# Shaping a minibinder against an eCIS core domain

The binder covers a surface of helices, short strands and loops on an eCIS core domain-containing protein from Pseudomonadota. This surface offers aromatic and aliphatic side chains, basic residues and exposed backbone groups. All structures here are computed, and every binding outcome is a prediction rather than a measurement.

Target: MLQQGRPLSLAESQLYQPYFQFSTLQKVRIIEGHTPFWLSKSMCAVVLGHRIYFREHAYQFGTPQGVELLAHELTHVEQYLSGMTIFKYLWAARKGYRQNPYEVEAYAKGAAVRAQIGLA

Starting binder: QEFTPAERRAYDIILQLLRENNGDGRFSGSSAFPQFLDEEEMKSFADKAIERLRELGLMEKFQ

In silico complex, binder last:
């Protein structure tokens, strides 16, 4: 049985409030240290619906890398809540993973949030 | 068209997630597919997977 995960902490919610819809931040659940069995050891995270799974020690709040990683994964949660489906994702993936507009958006958001937090 | 072993693994994950969500395709496996497929394999897989999901009638459930 999959764990339900924790909500964002107050600190996490406050940090990301300017960048994501309130409903995204309210509904997201984070599971650390437990990932789907099919996720290879080289992968640090996967998003399934509103749940973000991080491999143990992959995510550290307060680091630039952690800020970027969580922003990337929150983008996928927001995409899901806004109607993205695996079918839409696959249709977009006909251009490859790196050129998939959903992944382009997530990478861009991660970098932008990291840059803004680092400046603030 | 036949799946390679890597494509089969990726497709089976999609089917498992669909079963776990009662056919609801509202999930993202954003990091899952690169672990099995490079960029060119992803393009080919996407076409094959879409075709198979349409044949099963699953694409229409999300329209």
């Amino acid at each position: 049985m999959l764990q339900q995960g924790r909500p964002l902490s107050l600190a996490e919610s406050q940090l990301y409030q300017p960048y994501f819809q309130f409903s995204t931040l309210q509904k997201v659940r984070i599971i650390e240290g437990h990932t789907p069995f099919w996720l290879s050891k080289s992968m640090c995270a996967v998003v399934l619906g509103h749940r973000i799974y991080f491999r143990e020690h992959a995510y550290q709040f307060g680091t630039p890398q952690g800020v970027e990683l969580l922003a990337h994964e929150l983008t996928h949660v927001e995409q899901y809540l806004s109607g993205m489906t695996i079918f839409k994702y696959l249709w977009a993936a006909r251009k490859g993973y790196r050129q998939n507009p959903y992944e382009v958006e997530a990478y861009a958001k991660g970098a932008a949030v990291r840059a803004q937090i680092g400046l603030a | 068209q036949e799946f390679t072993p890597a494509e089969r693994r990726a497709y089976d994950i999609i089917l498992q997630l669909l079963r776990e969500n009662n056919g609801d395709g509202r999930f993202s496996g954003s990091s899952a597919f690169p672990q099995f497929l490079d960029e060119e394999e992803m393009k080919s897989f996407a076409d094959k997977a879409i075709e198979r999901l349409r044949e099963l009638g699953l694409m229409e459930k999300f329209q």

Each trial makes swaps in the template, the best binder so far, and is compared with it. Only improvements are carried forward.

## The binder's helices and tail

Problem 1. Binder Leu58, in the tail, rests against target Phe87. What does L58I do?

Solution. Predicted binding is essentially unchanged. Ile58 meets the same ring, suggesting that either aliphatic shape serves.

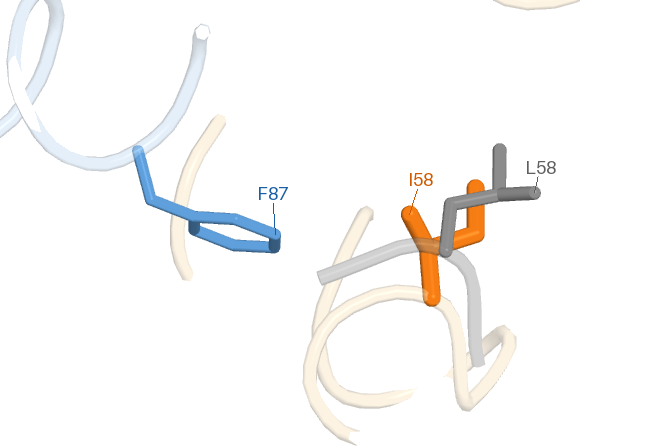
L58I beside target Phe87, with the old side chain gray, the new one orange and target residues blue. These views use one predicted model apiece and draw its polar contacts as dashes; only those that persist from model to model count as bonds in the text.

Problem 2. In helix 2, binder Gln35 hydrogen-bonds to target Trp38 and Ser40 and touches target Leu39 and Met43. Binder Met59 contacts target Phe87. How does Q35E/M59L fare?

Solution. Predicted affinity falls. Leu59 retains its partner, while Glu35 bonds to target Ser40 and Ser42 but loses glutamine's backbone bonds. Glutamate's lack of a side-chain donor may be responsible, though neither swap is isolated.

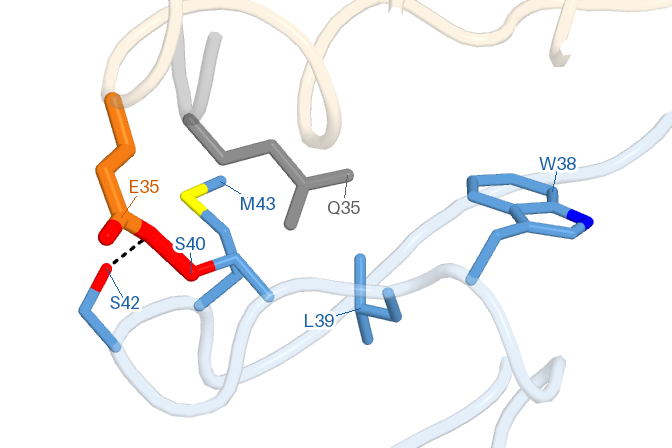
Q35E with target Trp38, Ser40 and Ser42.

Problem 3. Binder Ala32 in helix 2 touches target Trp38, and Ala46 in helix 3 touches target Ala93 and Arg94. What follows from A32Y/A46W?

Solution. The pair is predicted to be strongly deleterious. No reliable binding arrangement emerges, perhaps because one or both sites lack room for a ring.

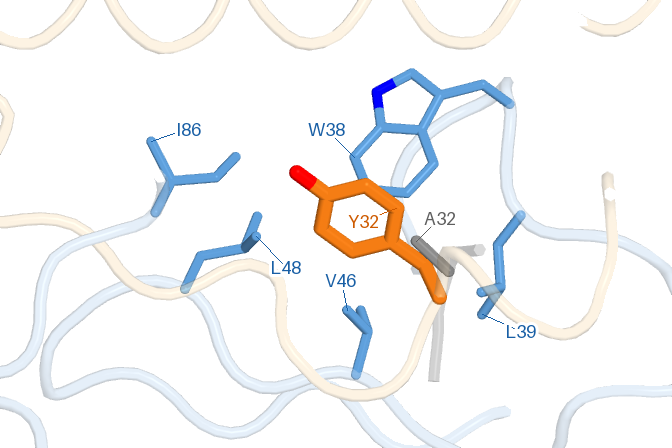
A32Y among target Trp38, Leu39 and Val46.

Problem 4. Binder Arg26, in the central loop, lies against target Tyr80. Lys43 in helix 3 runs along target Arg94, Lys95 and Gly96. Does R26V/K43M matter?

Solution. It is predicted to be neutral. Val26 only grazes the target, and binder Gly25 loses a backbone bond. Met43 keeps lysine's partners, suggesting that its charge is dispensable.

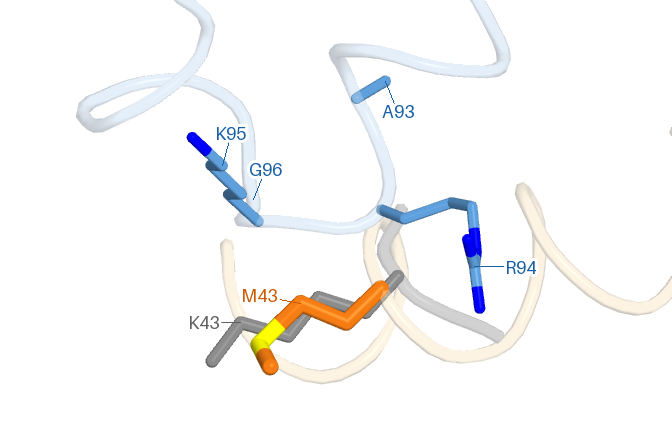
K43M alongside target Arg94, Lys95 and Gly96.

Problem 5. Binder Ile14 in helix 1 contacts target Ile86 and Leu90, while Arg54 in helix 3 brushes target Trp91. What about I14F/R54Y?

Solution. Predicted affinity holds about level. Phe14 covers the same hydrophobic patch and Tyr54 finds no lasting partner, so the rings apparently add little.

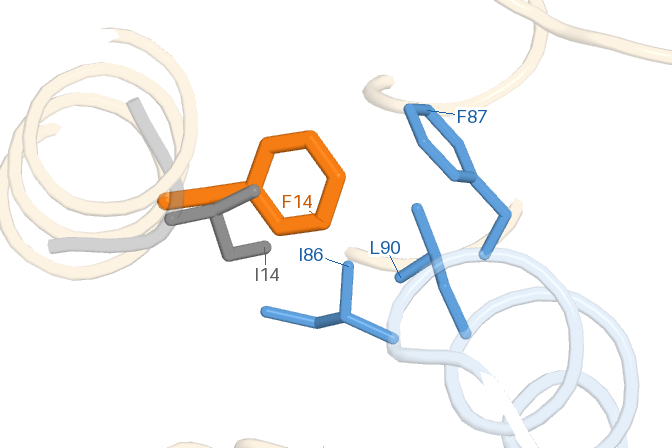
I14F near target Ile86, Phe87 and Leu90.

Problem 6. Binder Lys43 spans target Arg94 to Gly96. How does K43Y compare?

Solution. It is predicted to destabilize the complex. Tyr43 loses target Lys95, and binder Glu39 loses its bond to the backbone of target Tyr97. A rigid ring may disturb a site that accepts flexible lysine or methionine.

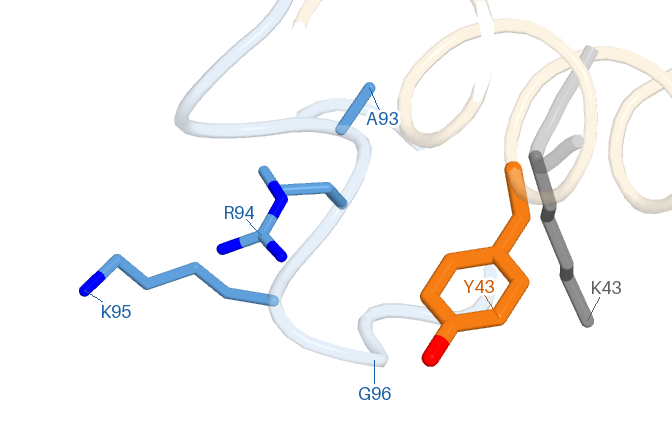
K43Y beside target Arg94, Lys95 and Gly96.

Problem 7. Binder Glu39, early in helix 3, lies along target Gly96 to Arg98, bonding to the backbone of Tyr97 and Arg98. What does E39D change?

Solution. Predicted affinity rises, and E39D enters the template. Asp39 keeps those bonds, while binder Phe27 gains a backbone bond to target Met84. The shorter carboxylate side chain may let the binder seat better.

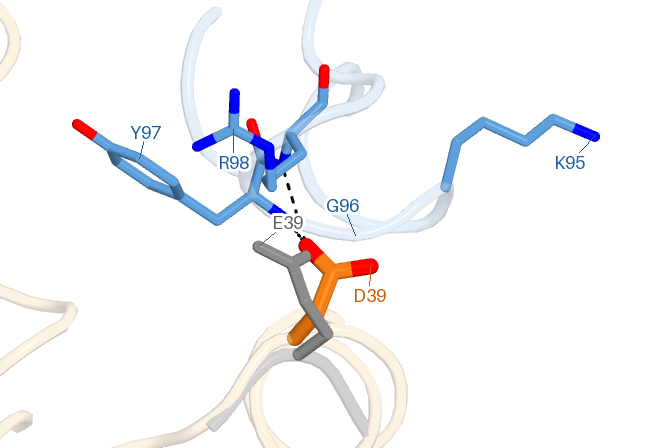
E39D with target Gly96, Tyr97 and Arg98.

## The central loop and its flanks

Problem 8. Binder Ile13 in helix 1 touches target Trp38, and loop residue Gly25 shares a backbone bond with target Ile86. What comes of I13A/G25P?

Solution. Predicted binding is greatly reduced. Pro25 preserves the bond, but Ala13 has no steady partner. Lost hydrophobic cover on the tryptophan is a plausible cause, though the swaps are not separated.

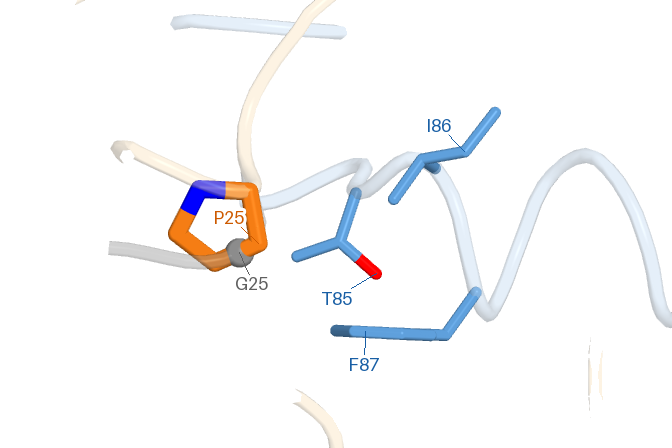
G25P beside target Thr85, Ile86 and Phe87.

Problem 9. Binder Arg26 contacts target Tyr80, Phe36 in helix 2 skims target Trp38, and binder Asp39 bonds to target Tyr97 and Arg98. How does R26E/F36S/D39S fare?

Solution. Predicted affinity falls sharply. Glu26 adds a backbone bond to target Gly49, Ser36 makes no lasting contact, and Ser39 bonds to target Gln99 instead. Losing the carboxylate's hold on the target backbone probably contributes.

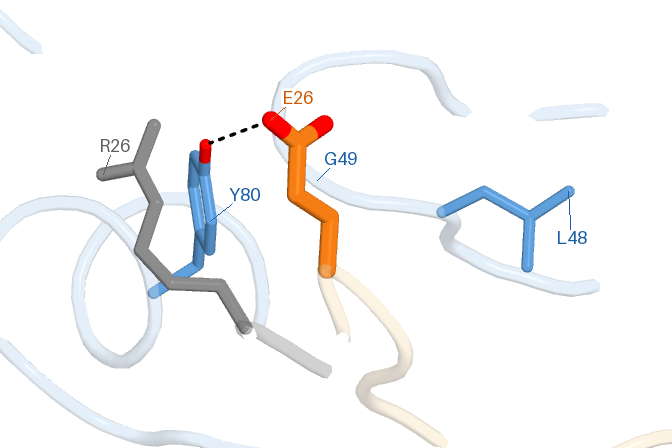
R26E near target Gly49 and Tyr80, with the old binder laid onto the new pose.

Problem 10. Binder Ser28, in the loop, bonds to the backbone of target Val47 and Gly49 and touches Tyr80. What does S28P do?

Solution. It is predicted to destabilize the complex severely, leaving no dependable pose. Proline removes the hydroxyl and backbone NH and restricts the loop, which likely spoils its fit along the target strand.

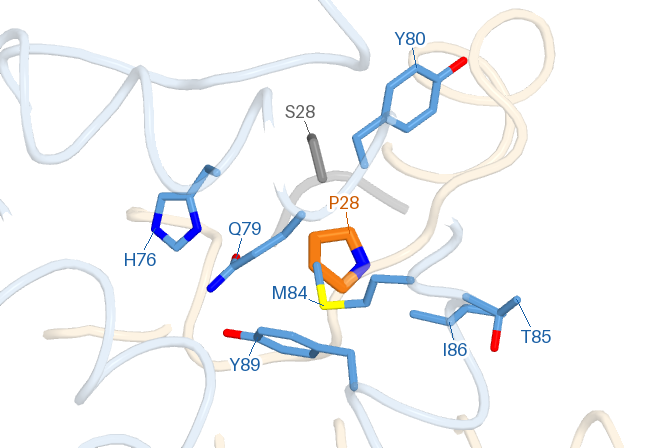
S28P overlaid on the template's pose, near target His76, Tyr80 and Tyr89.

Problem 11. Binder Ala32 touches target Trp38. In helix 3, Asp39 bonds to target Tyr97 and Arg98, and Asp47 forms a salt bridge with target Arg94. What about A32G/D39A/D47N?

Solution. Predicted binding is much reduced, and the binder's placement becomes uncertain. Both carboxylates disappear and glycine may loosen helix 2, but their shares of the loss are unknown.

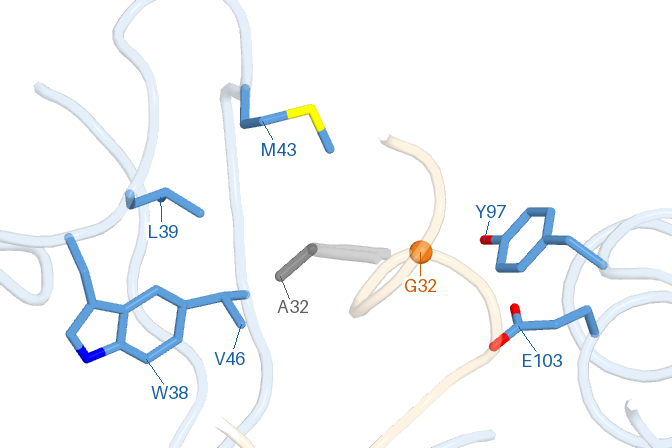
A32G overlaid on the template's pose, near target Trp38, Leu39 and Val46.

## Helix 1 and the tail

Problem 12. Binder Leu17 in helix 1 nestles against target Trp38 and Leu48. How does L17F compare?

Solution. The swap is predicted to be highly deleterious. No trustworthy pose results, possibly because the larger, flat ring cannot fit leucine's space.

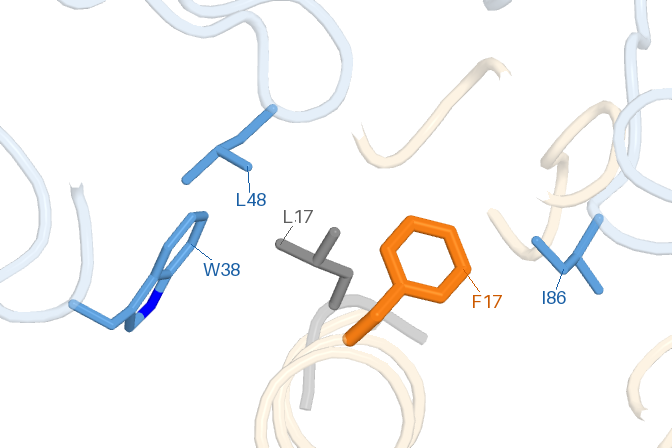
L17F overlaid on the template's pose, with target Trp38, Leu48 and Ile86.

Problem 13. Binder Ile13 contacts target Trp38, while tail residue Phe62 only brushes target Ile86. What follows from I13L/F62E?

Solution. Predicted binding is improved, and both swaps join the template. Leu13 stays on the tryptophan and Glu62 has no steady partner. Binder Ile14 gains contact with target Leu90. Better hydrophobic seating or a polar tail facing solvent could explain the gain.

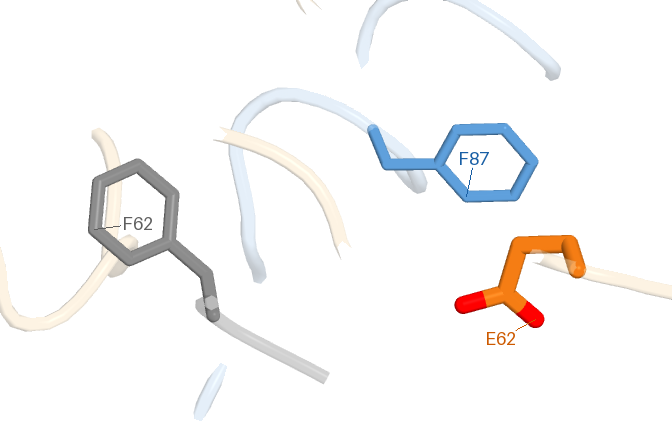
F62E and target Phe87, with the old binder laid onto the new pose.

## From the central loop into helix 2

Problem 14. Binder Gly25 bonds to target Ile86. In helix 2, Phe33 touches target Tyr89 and Pro34 touches target Tyr97. What does G25P/F33L/P34A do?

Solution. Predicted affinity falls steeply, with no reliable pose to interpret. Altered backbone shape or poorer packing against the tyrosines might be involved.

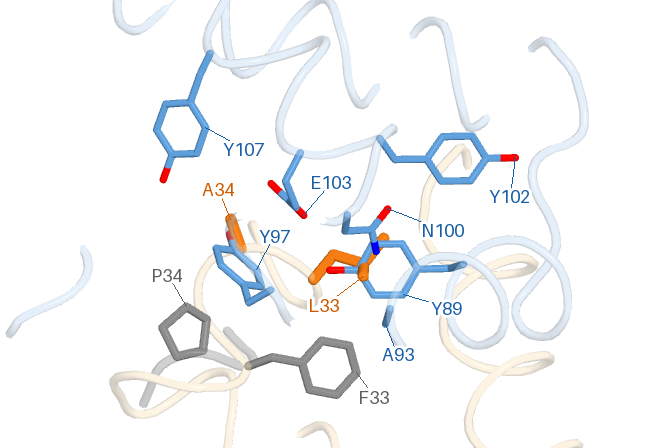
F33L/P34A overlaid on the template's pose, near target Tyr89, Tyr97 and Glu103.

Problem 15. Binder Phe27, in the loop, bonds to target Met84 through its backbone and lies against target Thr85, Ile86 and Tyr89. Binder Gln35 bonds to target Trp38 and Ser40. What about F27R/Q35N?

Solution. The pair is predicted to destabilize the complex greatly, and no convincing arrangement is found. Arginine may suit the nonpolar patch poorly, and asparagine may be too short for glutamine's bonds.

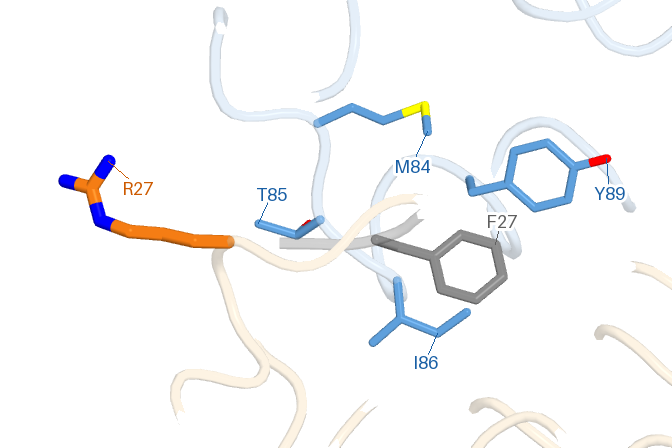
F27R overlaid on the template's pose, with target Met84, Ile86 and Tyr89.

Problem 16. Binder Gly29, in the loop, pairs backbones with target Val47, and binder Met59 touches target Phe87. How does G29W/M59I fare?

Solution. Predicted binding is drastically reduced, and the binder cannot be placed with confidence. Tryptophan probably crowds the close backbone approach, although Ile59 could contribute.

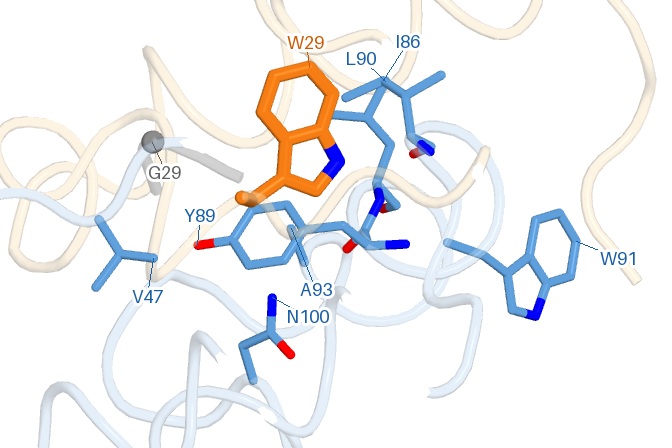
G29W overlaid on the template's pose, among target Val47, Ile86 and Tyr89.

Problem 17. Binder Arg8 in helix 1 has no steady partner, Gly25 bonds to target Ile86, and binder Phe33 touches target Tyr89. What comes of R8Q/G25P/F33L?

Solution. The combination is predicted to be beneficial and becomes the template. Gln8 remains free, while Pro25 keeps the bond and adds contact with target Thr85. Binder Leu33 rests against target Tyr97, which now bonds to the backbones of binder Leu33 and Leu37. These contacts may underlie the gain, though no swap is isolated. Since this design accommodates Pro25 and Leu33, suspicion falls on I13A in trial 8 and P34A in trial 14.

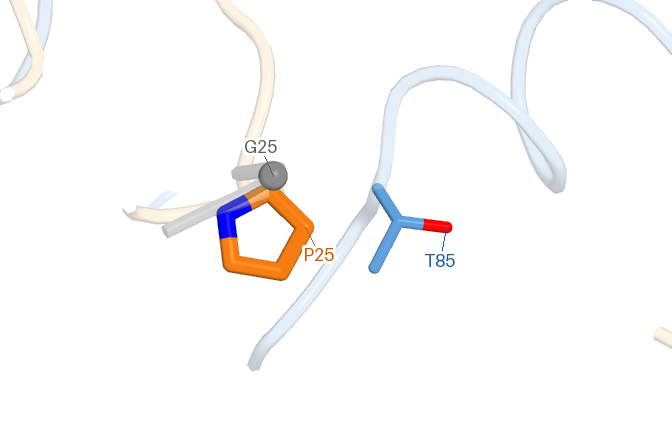
G25P beside target Thr85.

## The whole interface

The best design carries R8Q/I13L/G25P/F33L/E39D/F62E. Its predicted binding is greatly improved over the start, and its interface is modelled with confidence.

Final binder: QEFTPAEQRAYDLILQLLRENNGDPRFSGSSALPQFLDDEEMKSFADKAIERLRELGLMEKEQ

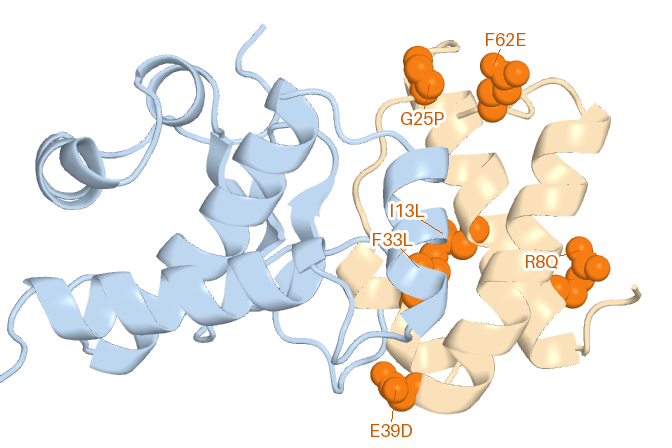
The final complex, with the target pale blue, the binder pale orange and side chains that differ from the start as orange spheres.

The predictions favor a binder that hydrogen-bonds to exposed target backbone. Small binder residues Ser28 and Gly29 follow target Val47 to Gly49, and the amide of binder Gln35 reaches target Trp38 and Ser40. A short carboxylate, binder Asp39, holds target Tyr97 and Arg98.

Around these bonds, the predictions favor closely fitted nonpolar groups. Binder Leu13 and Ala32 cover target Trp38, binder Phe27 meets target Ile86 and Tyr89, and binder Leu33 and Pro34 lie against target Tyr97. In helix 3, a flexible side chain at position 43 and acidic Asp47 complement target Arg94 and its neighbours.

They disfavor proline at binder position 28 and the rings tried at 17 and 43. With less certainty, because the swaps come in groups, they also argue against bulk at 29, 32 and 46, alanine at 13 or 34, charge at 27, replacing Gln35, and removing the carboxylate at 39.